# Editing a nanobody against a bacterial RNA 2',3'-cyclic phosphodiesterase

The surface this nanobody covered on the bacterial RNA 2',3'-cyclic phosphodiesterase consisted mostly of strands and their neighbouring loops, with a mix of aromatic, polar and charged side chains. All structures and binding outcomes here were computed rather than measured, and could be mistaken.

Target sequence: MRAFIAFPLPSSIKERLKEIEESLKGYPIKAKWVKPENLHLTLKFLGEIEEEKIADLKKILEEMSNLSKIEVKLTNFGFFPSSSNPRVFFVSLDKEKELNLIDQKLEEKLAPLGFPQEQRFKAHITLARIKEKKNIHLLKEKIKEVRLEEKFFLSQITLFKSILTPSGPIYEEIFKINLKE

Starting nanobody: QVQLQESGGGLVQPGGSLRLSCAASGFTSGIYRESWVRQAPGEGREWVSDIIAQAGATFYADSVKGRFTIARDNVKNTLYLLMDSLKSDDTAVYYCARGVFDINFGGLDNFTHWGQGTQVTVSS

Here is the predicted structure of the unmutated complex.
């Protein structure tokens, strides 16, 4: 199965991000937008895994349950790999140091299971893939007008299964753990 | 300038094996996905497999799971597709491609660079 570990987002944040996406779709840019139900903060891509690994993954995530939940704020829009070469459009979060520490702990626990450690973790929520650079300057001007004031808790670490369909991916929760209050 | 060049295609009998190679030149280091994509005659392109650079996570289409293996040699800057248990349905031009990785976008549209393709033909 295709799998990843992520923070799911509260419904109120998904609704806010949906409103932002809808407001940006009115511009003549070519982009593919992430469905609101699929919005998340990825911690680790696992690739193809066998079902036999699920029990080990559950034990690892349960060991993370002693960590505290994190209050975060949406901060800035950005592009991967860069603003001058915009392919993925995203929103960033504060608490980058704390989020990096959680990712590092998770990756250290996953390494004995054969999952390579990533050194380029950057906490973000993907909003769209940019298909062409044409008119991207209009998007860049519009996002300066969008205010990001939302604060929320990241309180659950979830293992997701990703199922590709003709209409895009479907994410199914395999299991989740709650972080400490 | 980035260039990708495939090799290793050919004619093979059903049940046979092939190893495709994709040599890369002109790349700078960075986070990227490398992929195999195939196109059968008269059909659209079909994604086959992904690997994240530096031996990261791997992904496979359902049609090739358990039969194909994607691999990378970082020293040679070369991507491989090891194809076992080949079937007539695997007949296609196979392309390597490079792009930005994001789990939300497993489609073909996120590729920034493509090779020229190599023909694989599976027939008795």
């Amino acid at each position: 199965m295709r799998a990843f570990i992520a923070f799911p987002l509260p419904s109120s944040i998904k609704e806010r991000l949906k409103e932002i996406e809808e407001s940006l779709k009115g511009y003549p840019i070519k982009a593919k937008w992430v469905k609101p139900e699929n919005l998340h903060l990825t911690l680790k891509f696992l690739g193809e895994i066998e079902e036999e690994k699920i029990a080990d993954l559950k034990k690892i995530l349960e060991e993370m349950s002693n960590l505290s939940k994190i209050e975060v704020k949406l901060t800035n829009f950005g592009f991967f790999p860069s603003s001058s070469n915009p392919r993925v459009f995203f929103v960033s979060l504060d608490k980058e140091k704390e989020l990096n520490l959680i990712d590092q702990k998770l990756e250290e626990k996953l390494a004995p299971l054969g999952f390579p450690q990533e050194q380029r973790f950057k906490a973000h929520i993907t909003l769209a893939r940019i298909k062409e650079k044409k008119n991207i300057h209009l998007l860049k001007e519009k996002i300066k007008e969008v205010r990001l004031e939302e604060k929320f808790f990241l309180s659950q670490i979830t293992l997701f299964k990703s199922i590709l369909t003709p209409s895009g991916p479907i994410y199914e929760e395999i299991f989740k753990i709650n972080l400490k209050e | 300038q980035v260039q990708l060049q495939e090799s290793g295609g050919g004619l093979v009998q059903p049940g046979g094996s092939l190893r495709l190679s994709c040599a890369a030149s002109g790349f700078t280091s960075g986070i990227y996905r490398e992929s195999w994509v195939r196109q059968a005659p008269g059909e659209g392109r079909e994604w086959v497999s992904d690997i994240i650079a530096q031996a990261g996570a791997t992904f496979y289409a359902d049609s090739v799971k358990g039969r194909f293996t994607i691999a990378r040699d970082n020293v040679k800057n070369t991507l491989y597709l090891l194809m076992d248990s080949l079937k007539s349905d695997d007949t296609a031009v196979y392309y390597c491609a490079r792009g930005v990785f994001d789990i939300n976008f497993g489609g073909l549209d996120n590729f920034t660079h493509w090779g020229q393709g190599t023909q694989v033909t599976v027939s008795s």

Numbering is sequential along each chain and follows no antibody scheme. Each round was built on, and compared with, the parent sequence, meaning the best design up to that point.

## Round 1: N104L

The binder's Asn104, in CDR3, rested against target Val34 and hydrogen-bonded to Tyr171. With leucine there, predicted association was strongly disfavored relative to the parent sequence. The variant could not be placed reliably. Leucine is similar in size but its side chain cannot hydrogen-bond, which was the likely problem.

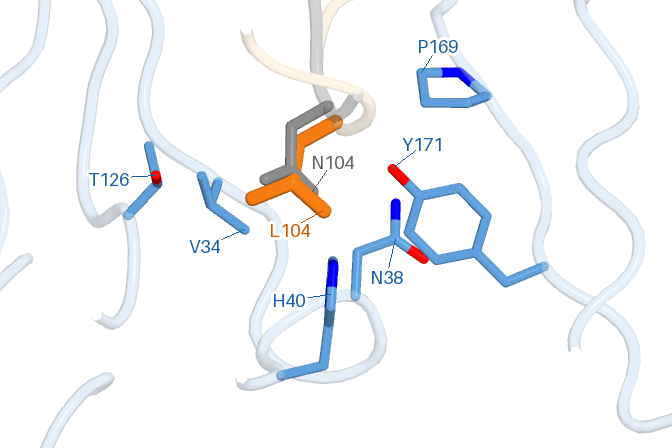
N104L near target Val34 and Tyr171, with the old side chain gray, the new one orange and target residues blue. The close-ups each come from a single predicted structure, whose polar contacts are dashed; a bond that most other predictions lack is treated as absent in the text.

## Round 2: I103L/T112H

In CDR3, Ile103 touched target Phe4 and Phe45 and made a backbone hydrogen bond to Tyr171, while Thr112 lay against target Arg87. Together, these edits reduced predicted engagement. No dependable structure emerged, and the loss could not be assigned to either edit alone.

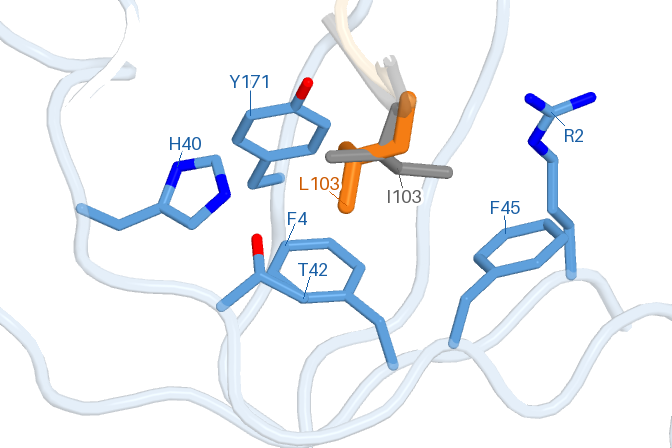
I103L among target Phe4, Phe45 and Tyr171.

## Round 3: F59Y/N104L

Phe59 in CDR2, which contacted target Gly47, gained a hydroxyl, while leucine again replaced the binder's Asn104 beside target Val34 and Tyr171. Predicted affinity fell sharply. The binding mode was uncertain, and since N104L alone had done similar damage, this said little about F59Y except that it offered no rescue.

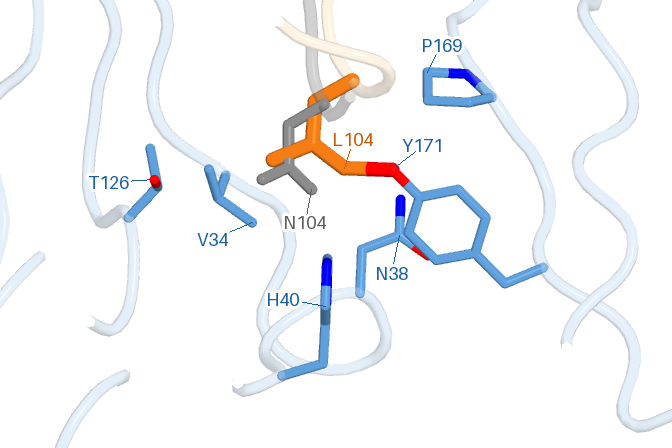
N104L beside target Val34, Asn38 and Tyr171.

## Round 4: F105T

The ring of Phe105 in CDR3 sat among target Lys32, Val34, Thr126, Ala128 and Arg129. Against the parent sequence, the threonine variant lost heavily on predicted affinity. Its contacts were unresolved, but a short polar side chain probably could not cover the same surface.

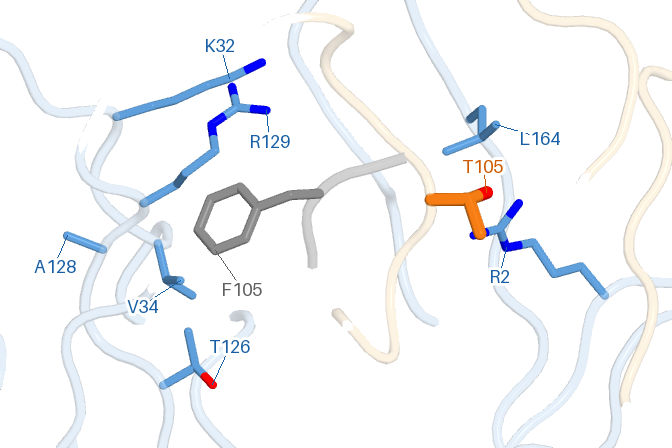
F105T laid onto the parent pose, with target Lys32, Val34, Ala128 and Arg129.

## Round 5: D109Y

Asp109 in CDR3 formed salt bridges with target Arg129 and Lys131. Once it became tyrosine, the binder was expected to grip more loosely. There was no trustworthy pose to inspect, though removing a negative charge beside basic residues was a plausible cause.

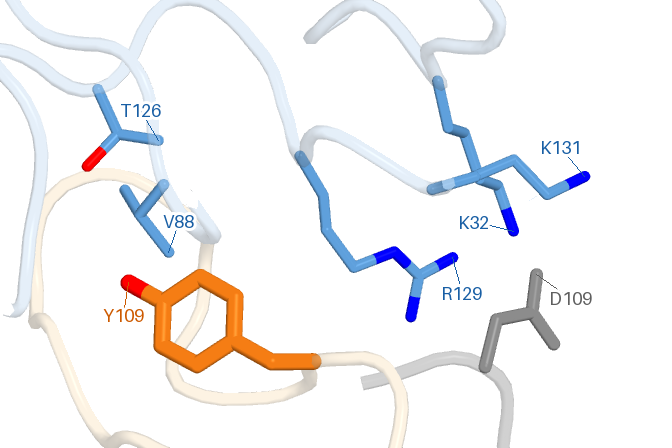
D109Y laid onto the parent pose, with target Lys32, Arg129 and Lys131.

## Round 6: T112D

The binder's Thr112 made an uncharged contact with target Arg87. Introducing aspartate gave an improvement in predicted binding, and T112D was carried forward.

Asp112 kept that contact and formed salt bridges with target Arg87 and Arg129, so charge pairing probably drove the gain. Hydrogen bonds also appeared from the binder's Val100 backbone to target Arg129, and from its Asp109 backbone and Asn110 to target Lys131.

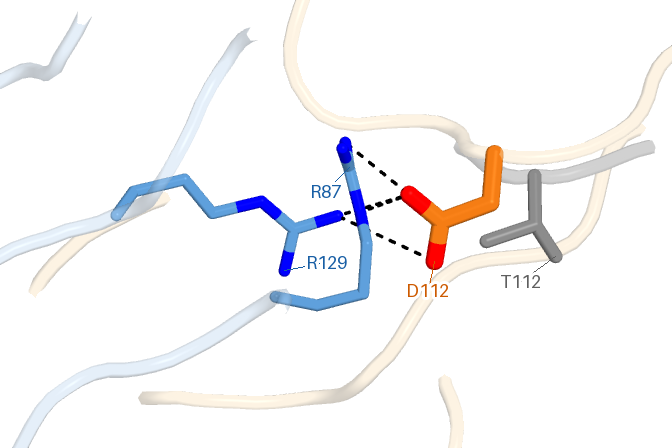
T112D beside target Arg87 and Arg129.

## Round 7: I103G

This edit removed the binder's Ile103 side chain, which had lain against target Phe4 and Phe45. Modelled association was far less favorable than for the parent sequence. No reliable pose resulted. Glycine presumably left a gap beside those rings and may also have made CDR3 floppier.

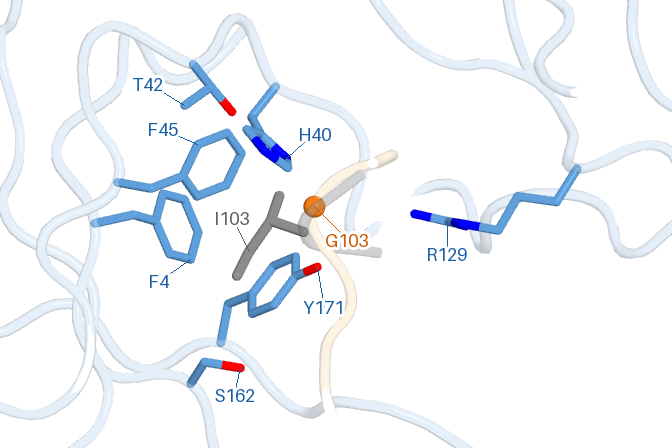
I103G near target Phe4, Thr42 and Phe45.

## Round 8: A57V/I103L

Ala57 in CDR2 touched target Phe45, as did the binder's Ile103, which also reached target Phe4 and Tyr171. The pair improved predicted engagement, and both edits joined T112D in the parent sequence.

Val57 contacted target Phe45 and Gly47, and Leu103 nestled among target Phe4, His40, Thr42, Phe45 and Tyr171. Broader packing apparently outweighed losing the backbone hydrogen bond to Tyr171 and the contact between binder Ile52 and target Phe45. I103L had also been in the losing pair of round 2, so its own contribution remained unclear.

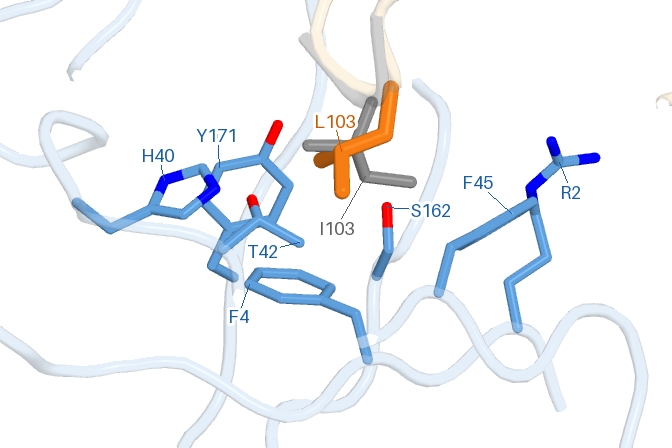
I103L with target Phe4, His40, Thr42, Phe45 and Tyr171.

## Round 9: D102N/N110V

In CDR3, Asp102 touched target Val88 and hydrogen-bonded to Thr126, while Asn110 hydrogen-bonded to target Lys131 and, through the backbone, Arg129. With both replaced, computed affinity dropped steeply.

Asn102 kept the old contacts and binder Phe105 picked up target Thr126. However, Val110 only grazed Arg129, and binder Asp109 lost its backbone bond to Lys131. The weakened polar network seemed the likelier cause, but losing the charge at 102 could also have mattered.

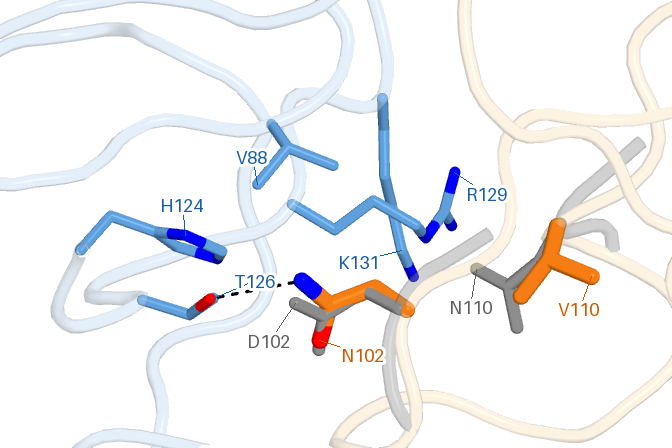
D102N/N110V near target Val88, Thr126, Arg129 and Lys131.

## Round 10: L103Y

The binder's Leu103 occupied the space lined by target Phe4, His40, Thr42, Phe45 and Tyr171. The tyrosine variant lost to the parent sequence by a wide margin in predicted affinity. It could not be positioned with confidence. Given the glycine result, the site seemed to suit a medium aliphatic side chain, with tyrosine too bulky or polar.

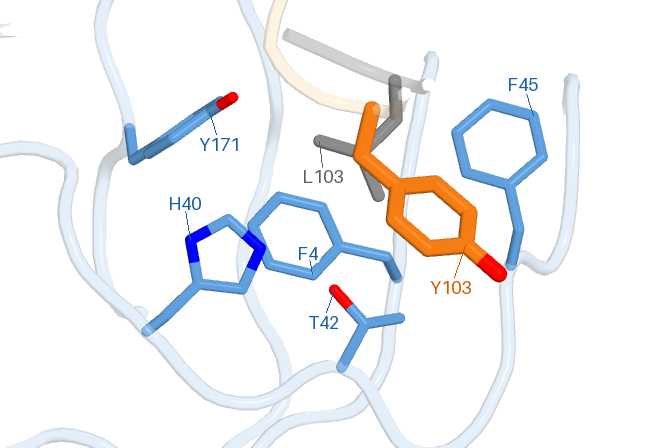
L103Y among target Phe4, His40 and Phe45.

## Round 11: F101R

Phe101 in CDR3 leaned on target Phe45. With arginine in its place, the expected grip was much looser. The geometry was left uncertain, but trading a ring-to-ring contact for a flexible, charged side chain probably suited this nonpolar spot poorly.

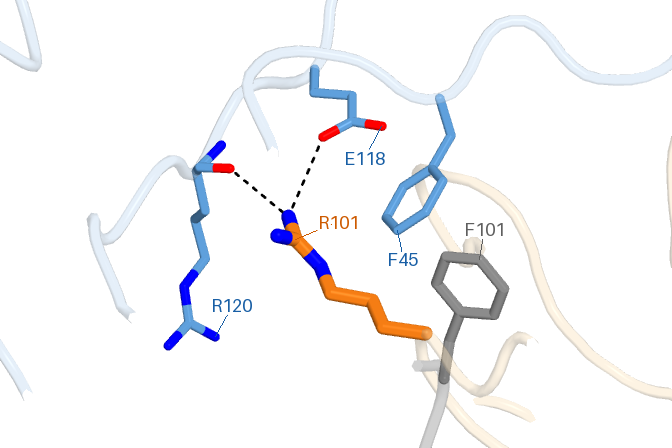
F101R near target Phe45, Glu118 and Arg120.

## Round 12: V57L/D102G

The binder's Val57 touched target Phe45 and Gly47, and its Asp102 met target Val88 and hydrogen-bonded to Thr126. Introducing leucine and glycine brought a large decline in predicted binding. Without a credible pose or separate edits, crowding at 57 could not be distinguished from loss of the side chain at 102.

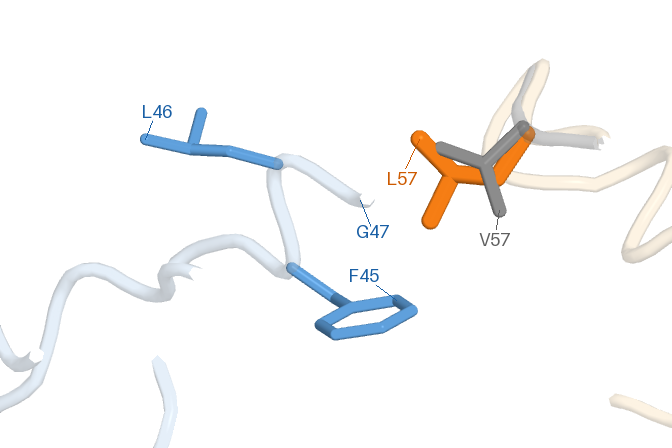
V57L laid onto the parent pose, with target Phe45, Leu46 and Gly47.

## Round 13: S29E/F105L

Ser29 in CDR1 only brushed target Pro81, whereas the binder's Phe105 contacted target Lys32, Val34, Ala128 and Arg129. For this pair, computed association was strongly disfavored. The new contacts were unclear. Losing the ring would fit round 4, although the added glutamate could have contributed.

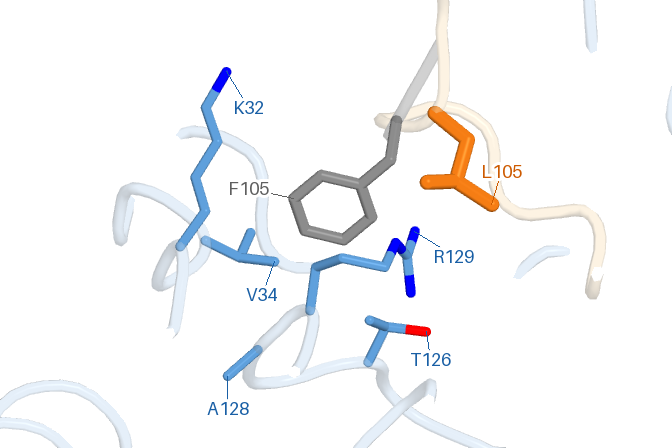
F105L among target Lys32, Val34, Ala128 and Arg129.

## Round 14: N110D

The binder's Asn110 hydrogen-bonded to target Lys131 and made a backbone bond to Arg129. Swapping its amide for a carboxylate greatly improved predicted engagement, and N110D entered the parent sequence.

Asp110 kept the backbone bond, settled against Arg129 and formed salt bridges with target Lys32 and Lys131. Binder Phe105 also regained contact with target Thr126. Because the side chain hardly changed shape, complementary charge was the likely explanation.

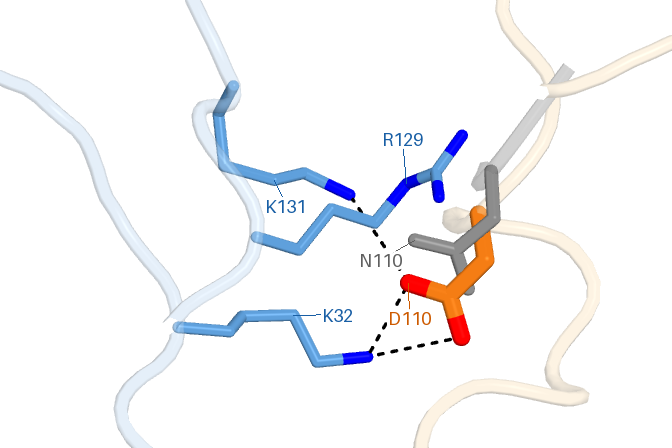
N110D beside target Lys32, Arg129 and Lys131.

## Round 15: N104H/G106I

In CDR3, Asn104 still touched target Val34 and hydrogen-bonded to Tyr171, while Gly106 scarcely reached target Leu164. With both edits in, predicted affinity held about level, and the parent sequence stayed.

His104 kept the hydrogen bond and added contacts with target Asn38 and Thr126. Ile106 met Leu164, but binder Phe105 lost Thr126. Preserving the Tyr171 bond may explain why histidine seemed tolerated where leucine was not.

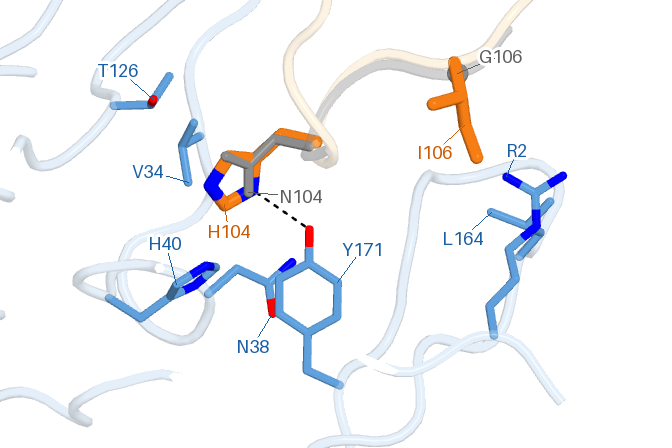
N104H/G106I with target Val34, Asn38, Leu164 and Tyr171.

## Round 16: A55L/N104Q

Ala55 in CDR2 lay at the fringe of target Pro116 and Glu118, and the binder's Asn104 sat by target Val34 and Tyr171. This variant roughly tied with the parent sequence on predicted affinity and was not kept.

Leu55 reached target Phe45 and Glu118. Gln104 contacted target Val34 and Thr126 and hydrogen-bonded to Tyr171 and the Asn38 backbone. The retained Tyr171 bond fitted the tie, but the contacts did not explain why the additions brought no gain.

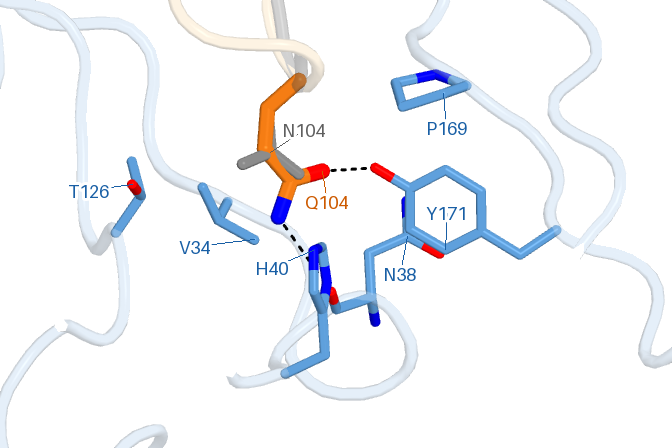
N104Q near target Val34, Asn38, Thr126 and Tyr171.

## Round 17: V100D

Val100 in CDR3 sat against target Pro81, Arg87 and Val88, with a backbone hydrogen bond to Arg129. Once it became aspartate, the binder was expected to hold on far more weakly.

Asp100 formed salt bridges with Arg87 and Arg129 but gave up Pro81 and Val88, and the pose shifted. Binder Val57 lost target Phe45, and binder Asp102 lost target Val88 and Thr126. The binder's Trp47 now touched target Leu164 and its Asp50 paired with target Arg2, but its Arg33 also approached that positive charge. The new salt bridges apparently could not repay the disrupted packing.

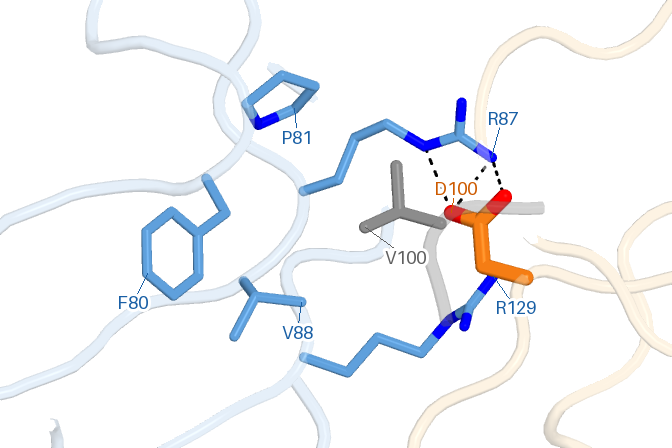
V100D among target Pro81, Arg87, Val88 and Arg129.

## Round 18: N104M

Methionine replaced the binder's Asn104, the neighbour of target Val34 and hydrogen-bond partner of Tyr171. The result was a large decline in predicted binding. Met104 touched target Val34, Asn38, His40, Thr126 and Tyr171 but made no hydrogen bond, suggesting that extra packing was no substitute for a polar partner here.

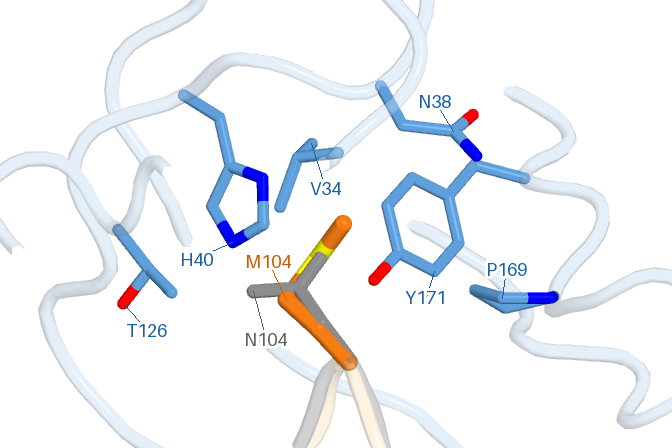
N104M beside target Val34, His40 and Tyr171.

## The best design and what this target wants

The best design was A57V/I103L/N110D/T112D, from round 14. It was predicted to bind far better than the start, with a confidently modelled interface.

Final sequence: QVQLQESGGGLVQPGGSLRLSCAASGFTSGIYRESWVRQAPGEGREWVSDIIAQAGVTFYADSVKGRFTIARDNVKNTLYLLMDSLKSDDTAVYYCARGVFDLNFGGLDDFDHWGQGTQVTVSS

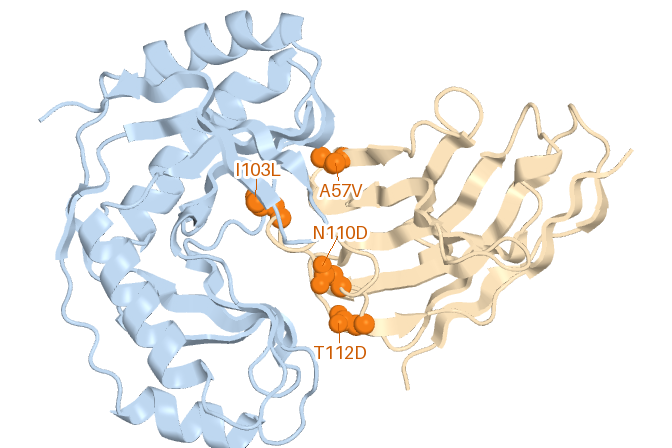
The whole final complex, with the target pale blue, the binder pale orange and the side chains of A57V/I103L/N110D/T112D as orange spheres.

The predictions favored an interface carried mainly by CDR3, with acidic residues at binder positions 109, 110 and 112 facing target Lys32, Arg87, Arg129 and Lys131. That preference did not extend to position 100, where nonpolar valine did much better than aspartate despite the nearby arginines.

Around target Phe4 and Phe45, they favored a medium aliphatic residue at binder position 103 and phenylalanine at 101, supported by Val57 and Phe59 from CDR2. Val57 and Leu103 earned their place only as a pair. Binder Phe105 was best left against target Val34 and Ala128, and binder Asp102 beside target Thr126, although Asp102 was never edited alone.

At binder position 104, the predictions favored a hydrogen-bond partner for target Tyr171: asparagine, or apparently histidine or glutamine. The things to avoid were leucine or methionine at 104, glycine or tyrosine at 103, arginine at 101, and losing the ring at 105 or the charge at 109.